The target is a bacterial BolA-like protein. Its site pairs the edge of a beta strand with a neighboring helix, and the binder is a 93-residue miniprotein. All structures here are predicted, and every effect on binding is computed from them, not measured.

Target sequence: MEFQPLVELIQSNIEDAKVQITDLTGTQNHLGLLVVSDVFSGKMLIAQHQIIMDILKEKLKEEIHAVQIKTLTHEQAKSQGINI

Starting binder: DINGLEVHIKIEEEVVDIRWPKVFSSEKVEKVIYKIMESALELIDLGKLSQEEIDKLERRAKRLLKELLGDGYIIRIEALPGKVIRIVIRKLN

Backbone model:
């Protein structure tokens, strides 16, 4: 629904980020986040997810109870047919 | 088995799904949980998902929890189909 503030928070911290947020349960407390950025290039998966978790940590403590995070480079998104 | 007392984490090759109740908000608890997650992701990246490797991860995680947080937590770690690790940490009382 209206997760635009989270999208803007991520984009303010990662310049080239394309972000899609999905309400996985329909209750707004379990979100799926797809983040596409070349900031993830050359990093192990844990480092990629840590970048996003660090940005979101205050929101996770206050408003969001669960999150599923997927991180891709722009090239990976293209190869998987993802256009956001 | 609930409900505000358990952290549930599923880790896959490209996706991390975390349910994180507020009772686990202390910086000390967060650091321990992130260290365990890092080790689990490393196993997934290396393809080391045998029962032996999962049991070793669980034993190390149990030791880390006890060492840093004391006896107020229990943990279970299991491999699921599709190169997935599930971690459940429960706060006692």
């Amino acid at each position: 629904m209206e997760f635009q503030p989270l999208v803007e928070l991520i984009q303010s911290n990662i310049e080239d980020a394309k972000v899609q947020i999905t309400d996985l349960t329909g209750t707004q407390n379990h979100l799926g986040l797809l983040v596409v950025s070349d900031v993830f290039s050359g990093k192990m998966l844990i480092a990629q997810h840590q970048i996003i978790m660090d940005i979101l940590k205050e929101k996770l403590k206050e408003e969001i109870h669960a999150v599923q995070i997927k991180t891709l480079t722009h090239e990976q998104a293209k190869s998987q047919g993802i256009n956001i | 088995d609930i409900n505000g007392l358990e952290v549930h984490i599923k880790i896959e090759e490209e996706v991390v799904d975390i349910r994180w109740p507020k009772v686990f908000s202390s910086e000390k608890v967060e650091k321990v949980i992130y260290k365990i997650m890092e080790s689990a992701l490393e196993l997934i990246d290396l393809g080391k998902l045998s029962q032996e490797e999962i049991d070793k991860l669980e034993r190390r995680a149990k030791r880390l929890l006890k060492e840093l947080l004391g006896d107020g937590y229990i943990i279970r770690i299991e491999a699921l189909p599709g190169k997935v690790i599930r971690i459940v940490i429960r706060k006692l009382n």

The binder's second strand runs along the target's, with V16, I18 and W20 forming backbone hydrogen bonds to target I69, V67 and H65. Its first helix rests Y34, E38 and L41 against the target helix. Each mutant is made from the running best, initially this design, and compared with it.

What happens with E to Y at position 14 and E to I at position 38? The predicted effect is negative. Binder E14 forms a salt bridge with target K70, and E38 lies against target I46. Both charges go, but the mutant cannot be placed reliably, so neither mutation can be singled out.

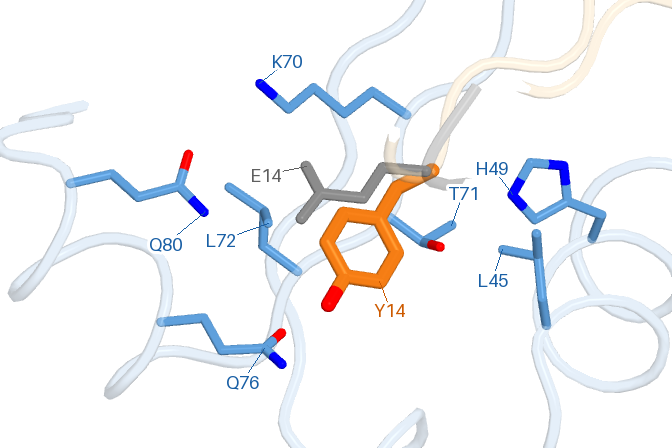
E to Y at position 14, with the old side chain gray, the new one orange, and target residues including K70 and L72 blue. Dashes in these pictures mark polar contacts in a single prediction; a bond that most other predictions lack is treated as absent in the text.

How about D to H at position 17? This mutant is less likely to bind, by the model. The strand's aspartate hydrogen bonds to target H30 and Q68. A bulkier ring may fit poorly there, though the new pose is too uncertain to tell.

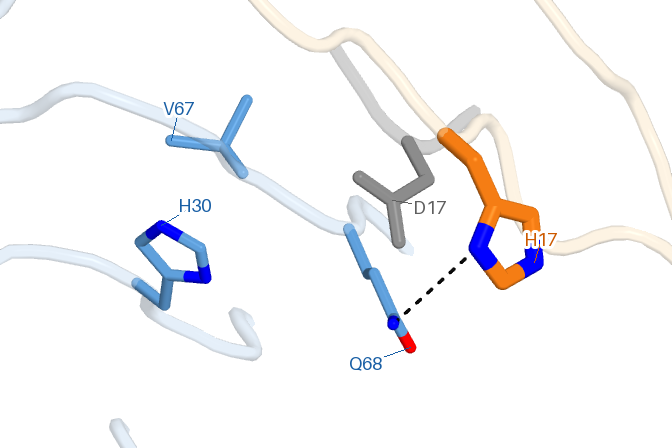
D to H at position 17, beside target H30, V67 and Q68.

Does E to V at position 12 matter? It is predicted to weaken binding. This loop glutamate only grazes target L45, and the mutant has no dependable pose, so contacts leave the result unexplained.

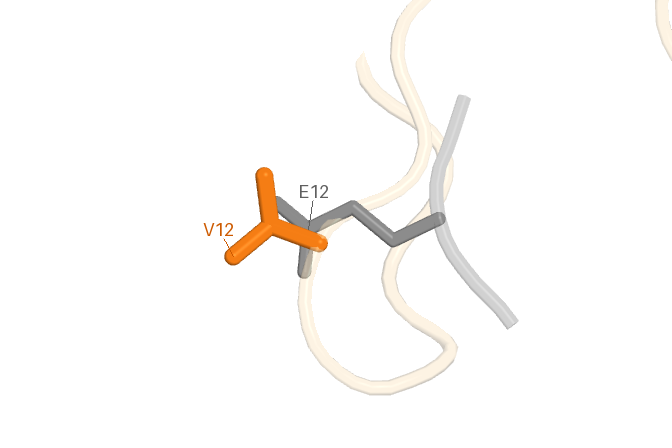
E to V at position 12, with no target residue close enough to draw.

What of S to P at position 25 with Y to F at position 34? The modelled interface deteriorates. Binder S25, in a loop, brushes target K61, while Y34 rests on target Q50 and M53. Proline constrains the backbone and phenylalanine lacks a hydroxyl; without a trustworthy pose, either could be responsible.

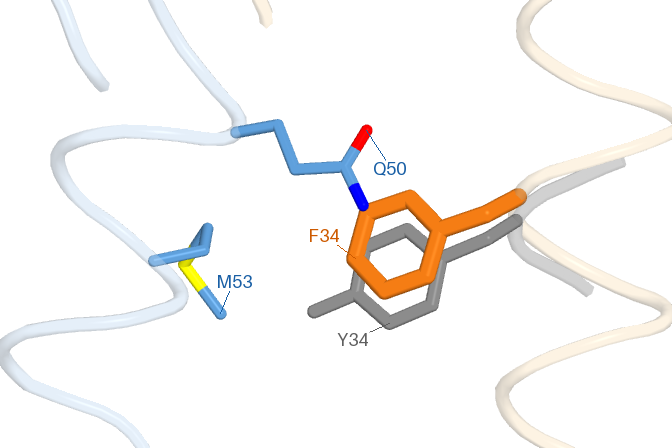
Y to F at position 34, near target Q50 and M53.

And Y to F at position 34 with D to K at position 45? Again the predicted effect is negative, and the placement uncertain. Binder D45 sits on the first helix, skimming target M44 and L45. The repeated loss of the hydroxyl is suggestive, but the charge reversal could also matter.

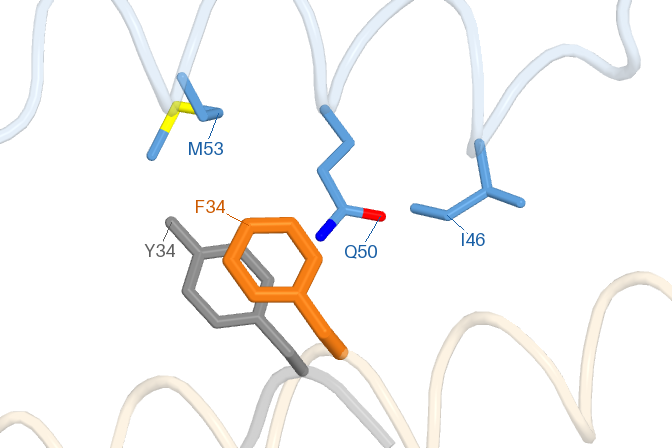
Y to F at position 34, with target I46, Q50 and M53.

What about R to E at position 19 plus D to R at position 45? Binding becomes less likely, by the model. The strand's R19 lies against target A66, whereas binder D45 is peripheral. No reliable complex emerges to separate the two charge reversals.

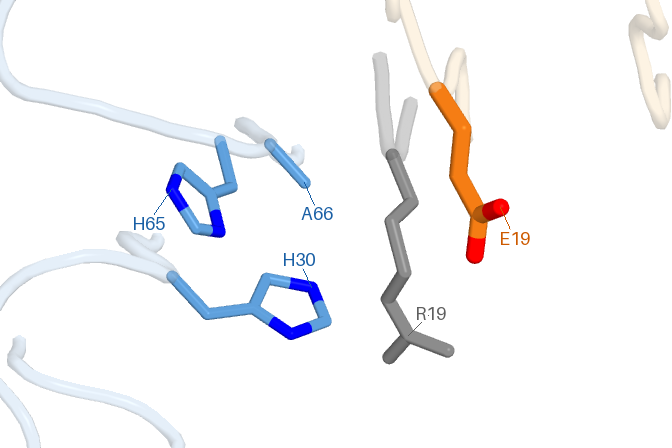
R to E at position 19, near target H30, H65 and A66.

What does E to G at position 14 do? Predicted binding is about the same, and the start remains the running best. Glycine cannot form the salt bridge to target K70, which suggests that bridge contributes little, although this pose is doubtful too.

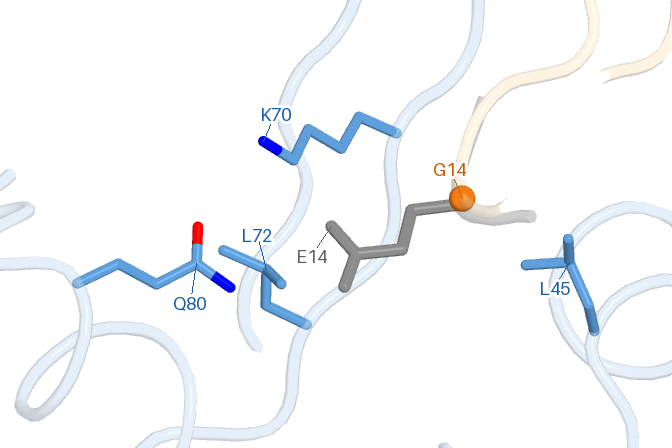
E to G at position 14, with target L45, K70, L72 and Q80.

How do V to Y at position 16 and L to V at position 41 fare? Together they are predicted to weaken binding. Binder V16 meets target H49, and L41 covers target L45 and I46. Tyrosine might crowd the strand, or valine fall short from the helix, but no convincing pose settles it.

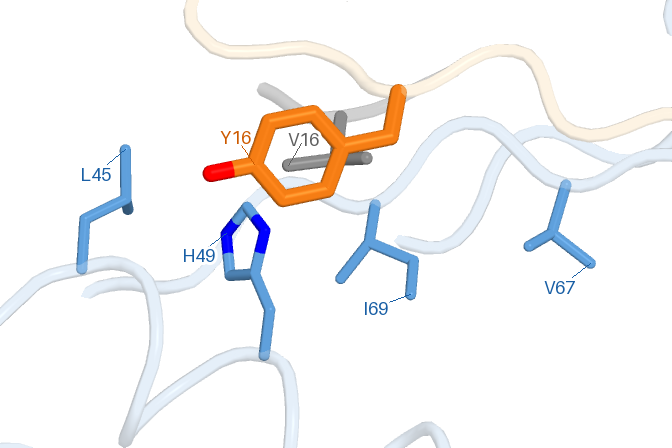
V to Y at position 16, among target L45, H49, V67 and I69.

What follows from E to N at position 14 and I to V at position 18? The modelled interface improves greatly, and this mutant becomes the running best. Binder N14 gives up the salt bridge and hydrogen bonds to target T71, including backbone to backbone. V18 keeps its backbone bond to target V67 but lies against H49 instead of M53.

Elsewhere, binder V16 gains target L45, and Y34 gains target I46 and a hydrogen bond to H49, while binder R19, W20 and E30 lose contacts. Strand pairing at T71 and closer helix packing plausibly outweigh those losses, though the credit belongs to the pair.

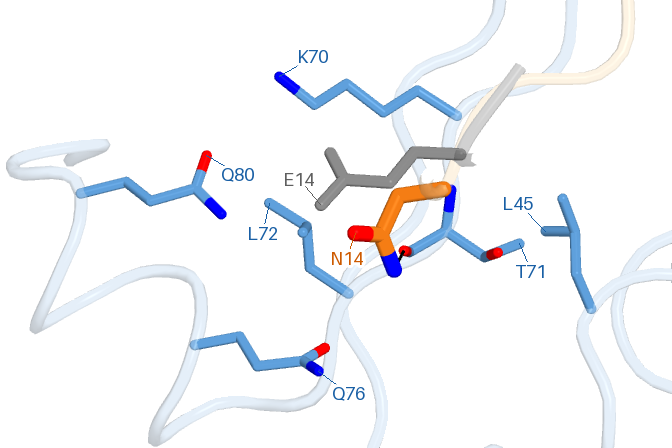
E to N at position 14, near target K70, T71 and L72.

What about V to Q at position 16? The predicted effect is strongly negative. This valine nestles against target L45 and H49 in the middle of the paired strand. A longer, polar side chain probably suits that spot badly, and the mutant finds no reliable placement.

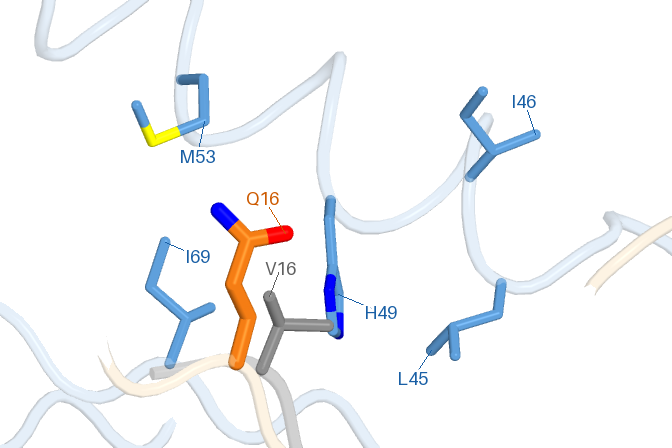
V to Q at position 16, among target L45, H49 and I69.

Do T and V make a difference, as V to T at position 15 and I to V at position 75? The mutant is less likely to bind, by the model. Binder V15 touches target Q68 and K70, but threonine keeps only Q68, perhaps because its hydroxyl suits lysine's hydrocarbon stem less well. Position 75, on the binder's third strand, has no consistent target contact either way, yet could affect the fold.

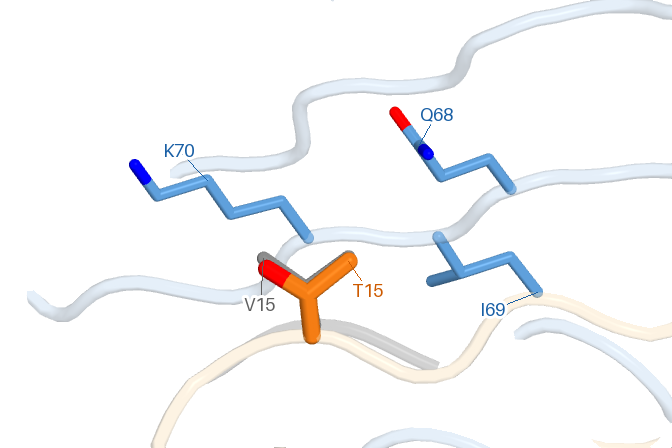
V to T at position 15, beside target Q68, I69 and K70.

How does K to R at position 22 fare? The modelled interface deteriorates sharply. The loop lysine has no stable contact, and arginine merely brushes target K61 and E62. Binder R19 and W20 regain contacts while V18 loses target H49, shifts that hardly explain so large a drop.

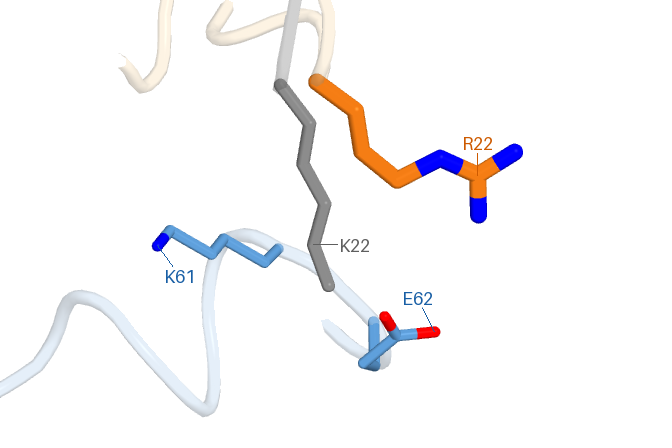
K to R at position 22, near target K61 and E62.

And M to L at position 37? Binding is predicted to weaken. Methionine reaches from the binder's first helix to target I46, and the shorter, branched leucine loses that contact. Binder V18 also leaves target H49, although R19 and W20 gain contacts. Reach seems to matter here.

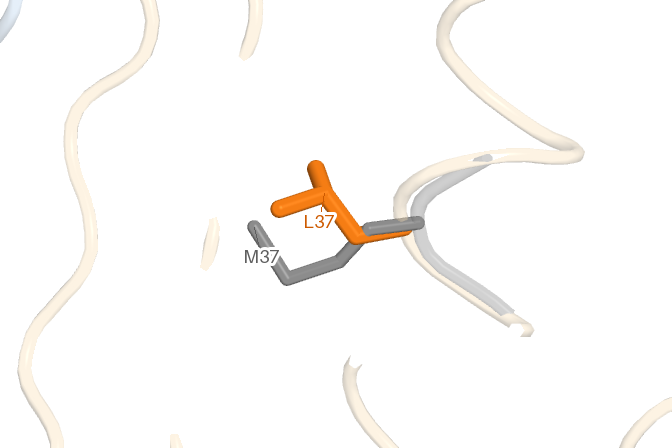
M to L at position 37, with the old binder laid onto the new pose and no target residue close enough to draw.

What comes of I to P at position 11? The predicted effect is strongly positive, and proline joins the running best. The loop residue itself only skims target L45, much as before. Around it, binder I9 gains target I46, E13 gains a backbone hydrogen bond to target K70, and W20 pairs again with target H65. D17 loses its hydrogen bonds, and V18 its contact with target H49. Proline may help by shaping the turn into the binding strand.

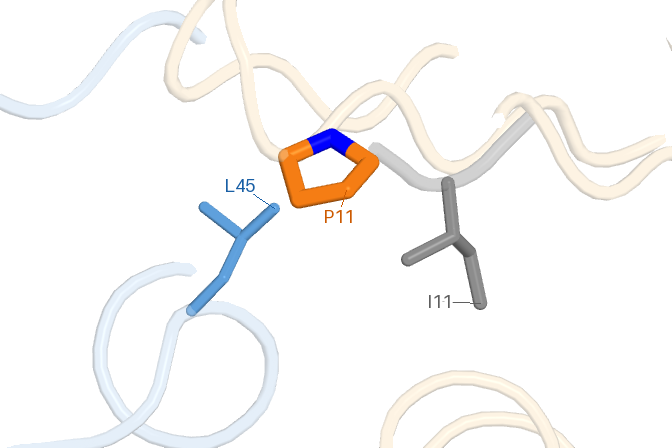
I to P at position 11, near target L45, with the old binder laid onto the new pose.

Does G to V at position 4 change anything? The modelled interface improves, so the mutation is kept. Neither residue makes steady contact from the binder's first strand. Binder D17 recovers its hydrogen bonds and V18 returns to target H49, while F24 loses target M53 and Y34 its hydrogen bond to target H49. Valine favors strands more than glycine does, so the benefit may be indirect.

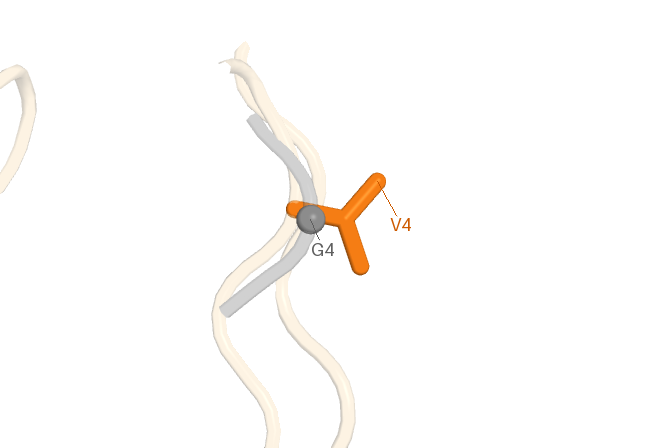
G to V at position 4, with no target residue within drawing range.

What about D to W at position 1? The predicted effect is neutral, and the running best stands. Either residue just grazes target I64 from the binder's terminus, so the large ring apparently finds little to grip.

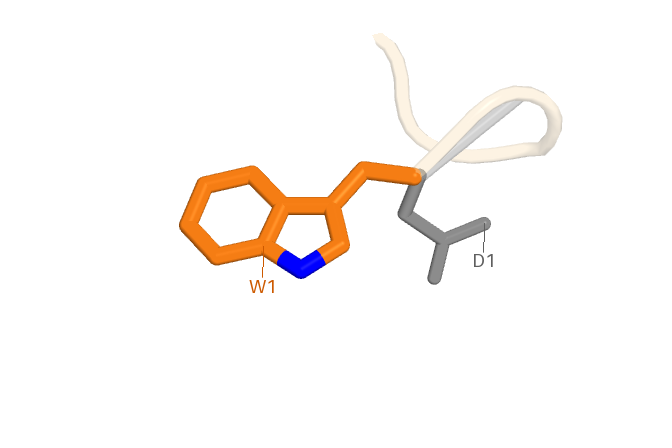
D to W at position 1, with no target residue near enough to show.

What happens with D to L at position 17? Predicted binding holds about level, and leucine is not kept. It forfeits the hydrogen bonds to target H30 and Q68 but still lies against Q68. Binder V18 gains target M53, while W20 and Y34 lose contacts. Those hydrogen bonds look dispensable, so histidine's earlier setback may reflect its shape or the different background.

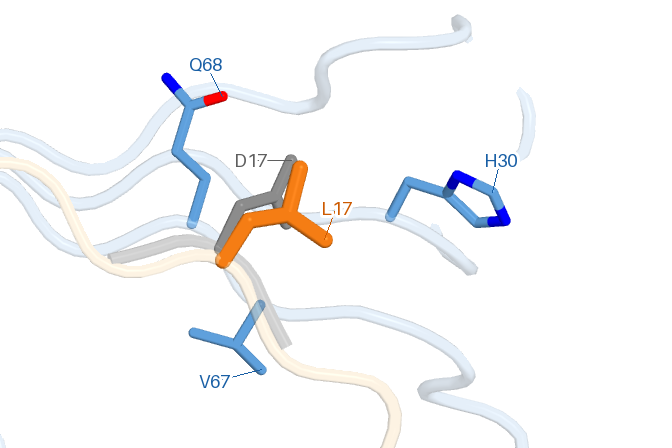
D to L at position 17, beside target H30, V67 and Q68.

How about P to M at position 11 with L to W at position 41? The modelled interface is about as good, leaving the running best unchanged. Methionine brushes target L45 as proline does, tryptophan covers the same target M44, L45 and I46 as leucine, and binder E38 gains target M44. Proline may not be essential by this stage, or the two mutations may offset each other.

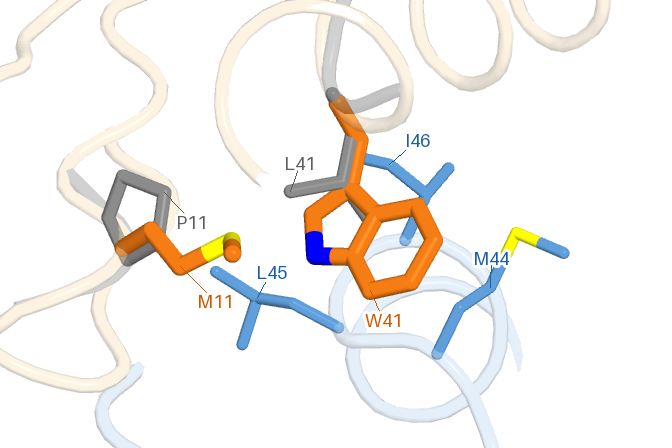
L to W at position 41 and P to M at position 11, with target M44, L45 and I46.

The best design overall carries G to V at position 4, I to P at position 11, E to N at position 14 and I to V at position 18. Its predicted interface is confident, and by the model it is far more likely to bind than the start.

Final binder: DINVLEVHIKPEENVVDVRWPKVFSSEKVEKVIYKIMESALELIDLGKLSQEEIDKLERRAKRLLKELLGDGYIIRIEALPGKVIRIVIRKLN

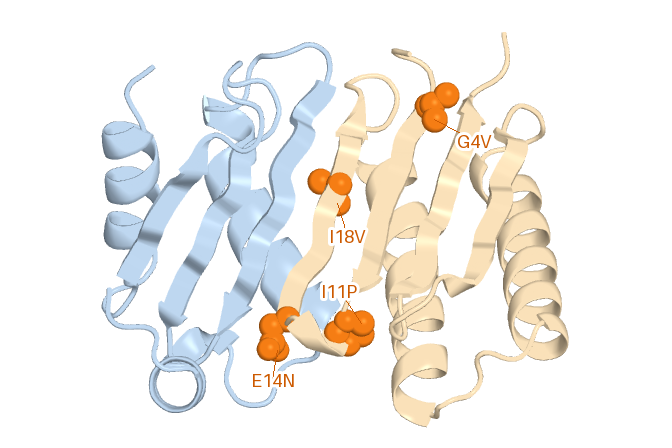
The final complex, with the target pale blue, the binder pale orange and side chains that differ from the start as orange spheres.

For this target, the predictions favor a long paired strand, with binder N14, V16, V18, W20 and K22 bonding backbone to backbone with target T71, I69, V67, H65 and E63. They prefer compact, nonpolar valines at binder positions 15 and 16, and asparagine at 14 together with valine at 18. Position 17 accepts aspartate or leucine.

They also favor hydrophobic cover for target L45 and I46, supplied by binder I9, V16, Y34, M37 and L41, with V4 and P11 probably supporting the fold. The single mutations to avoid are glutamine at 16 and arginine at 22 above all, followed by leucine at 37, histidine at 17 and valine at 12.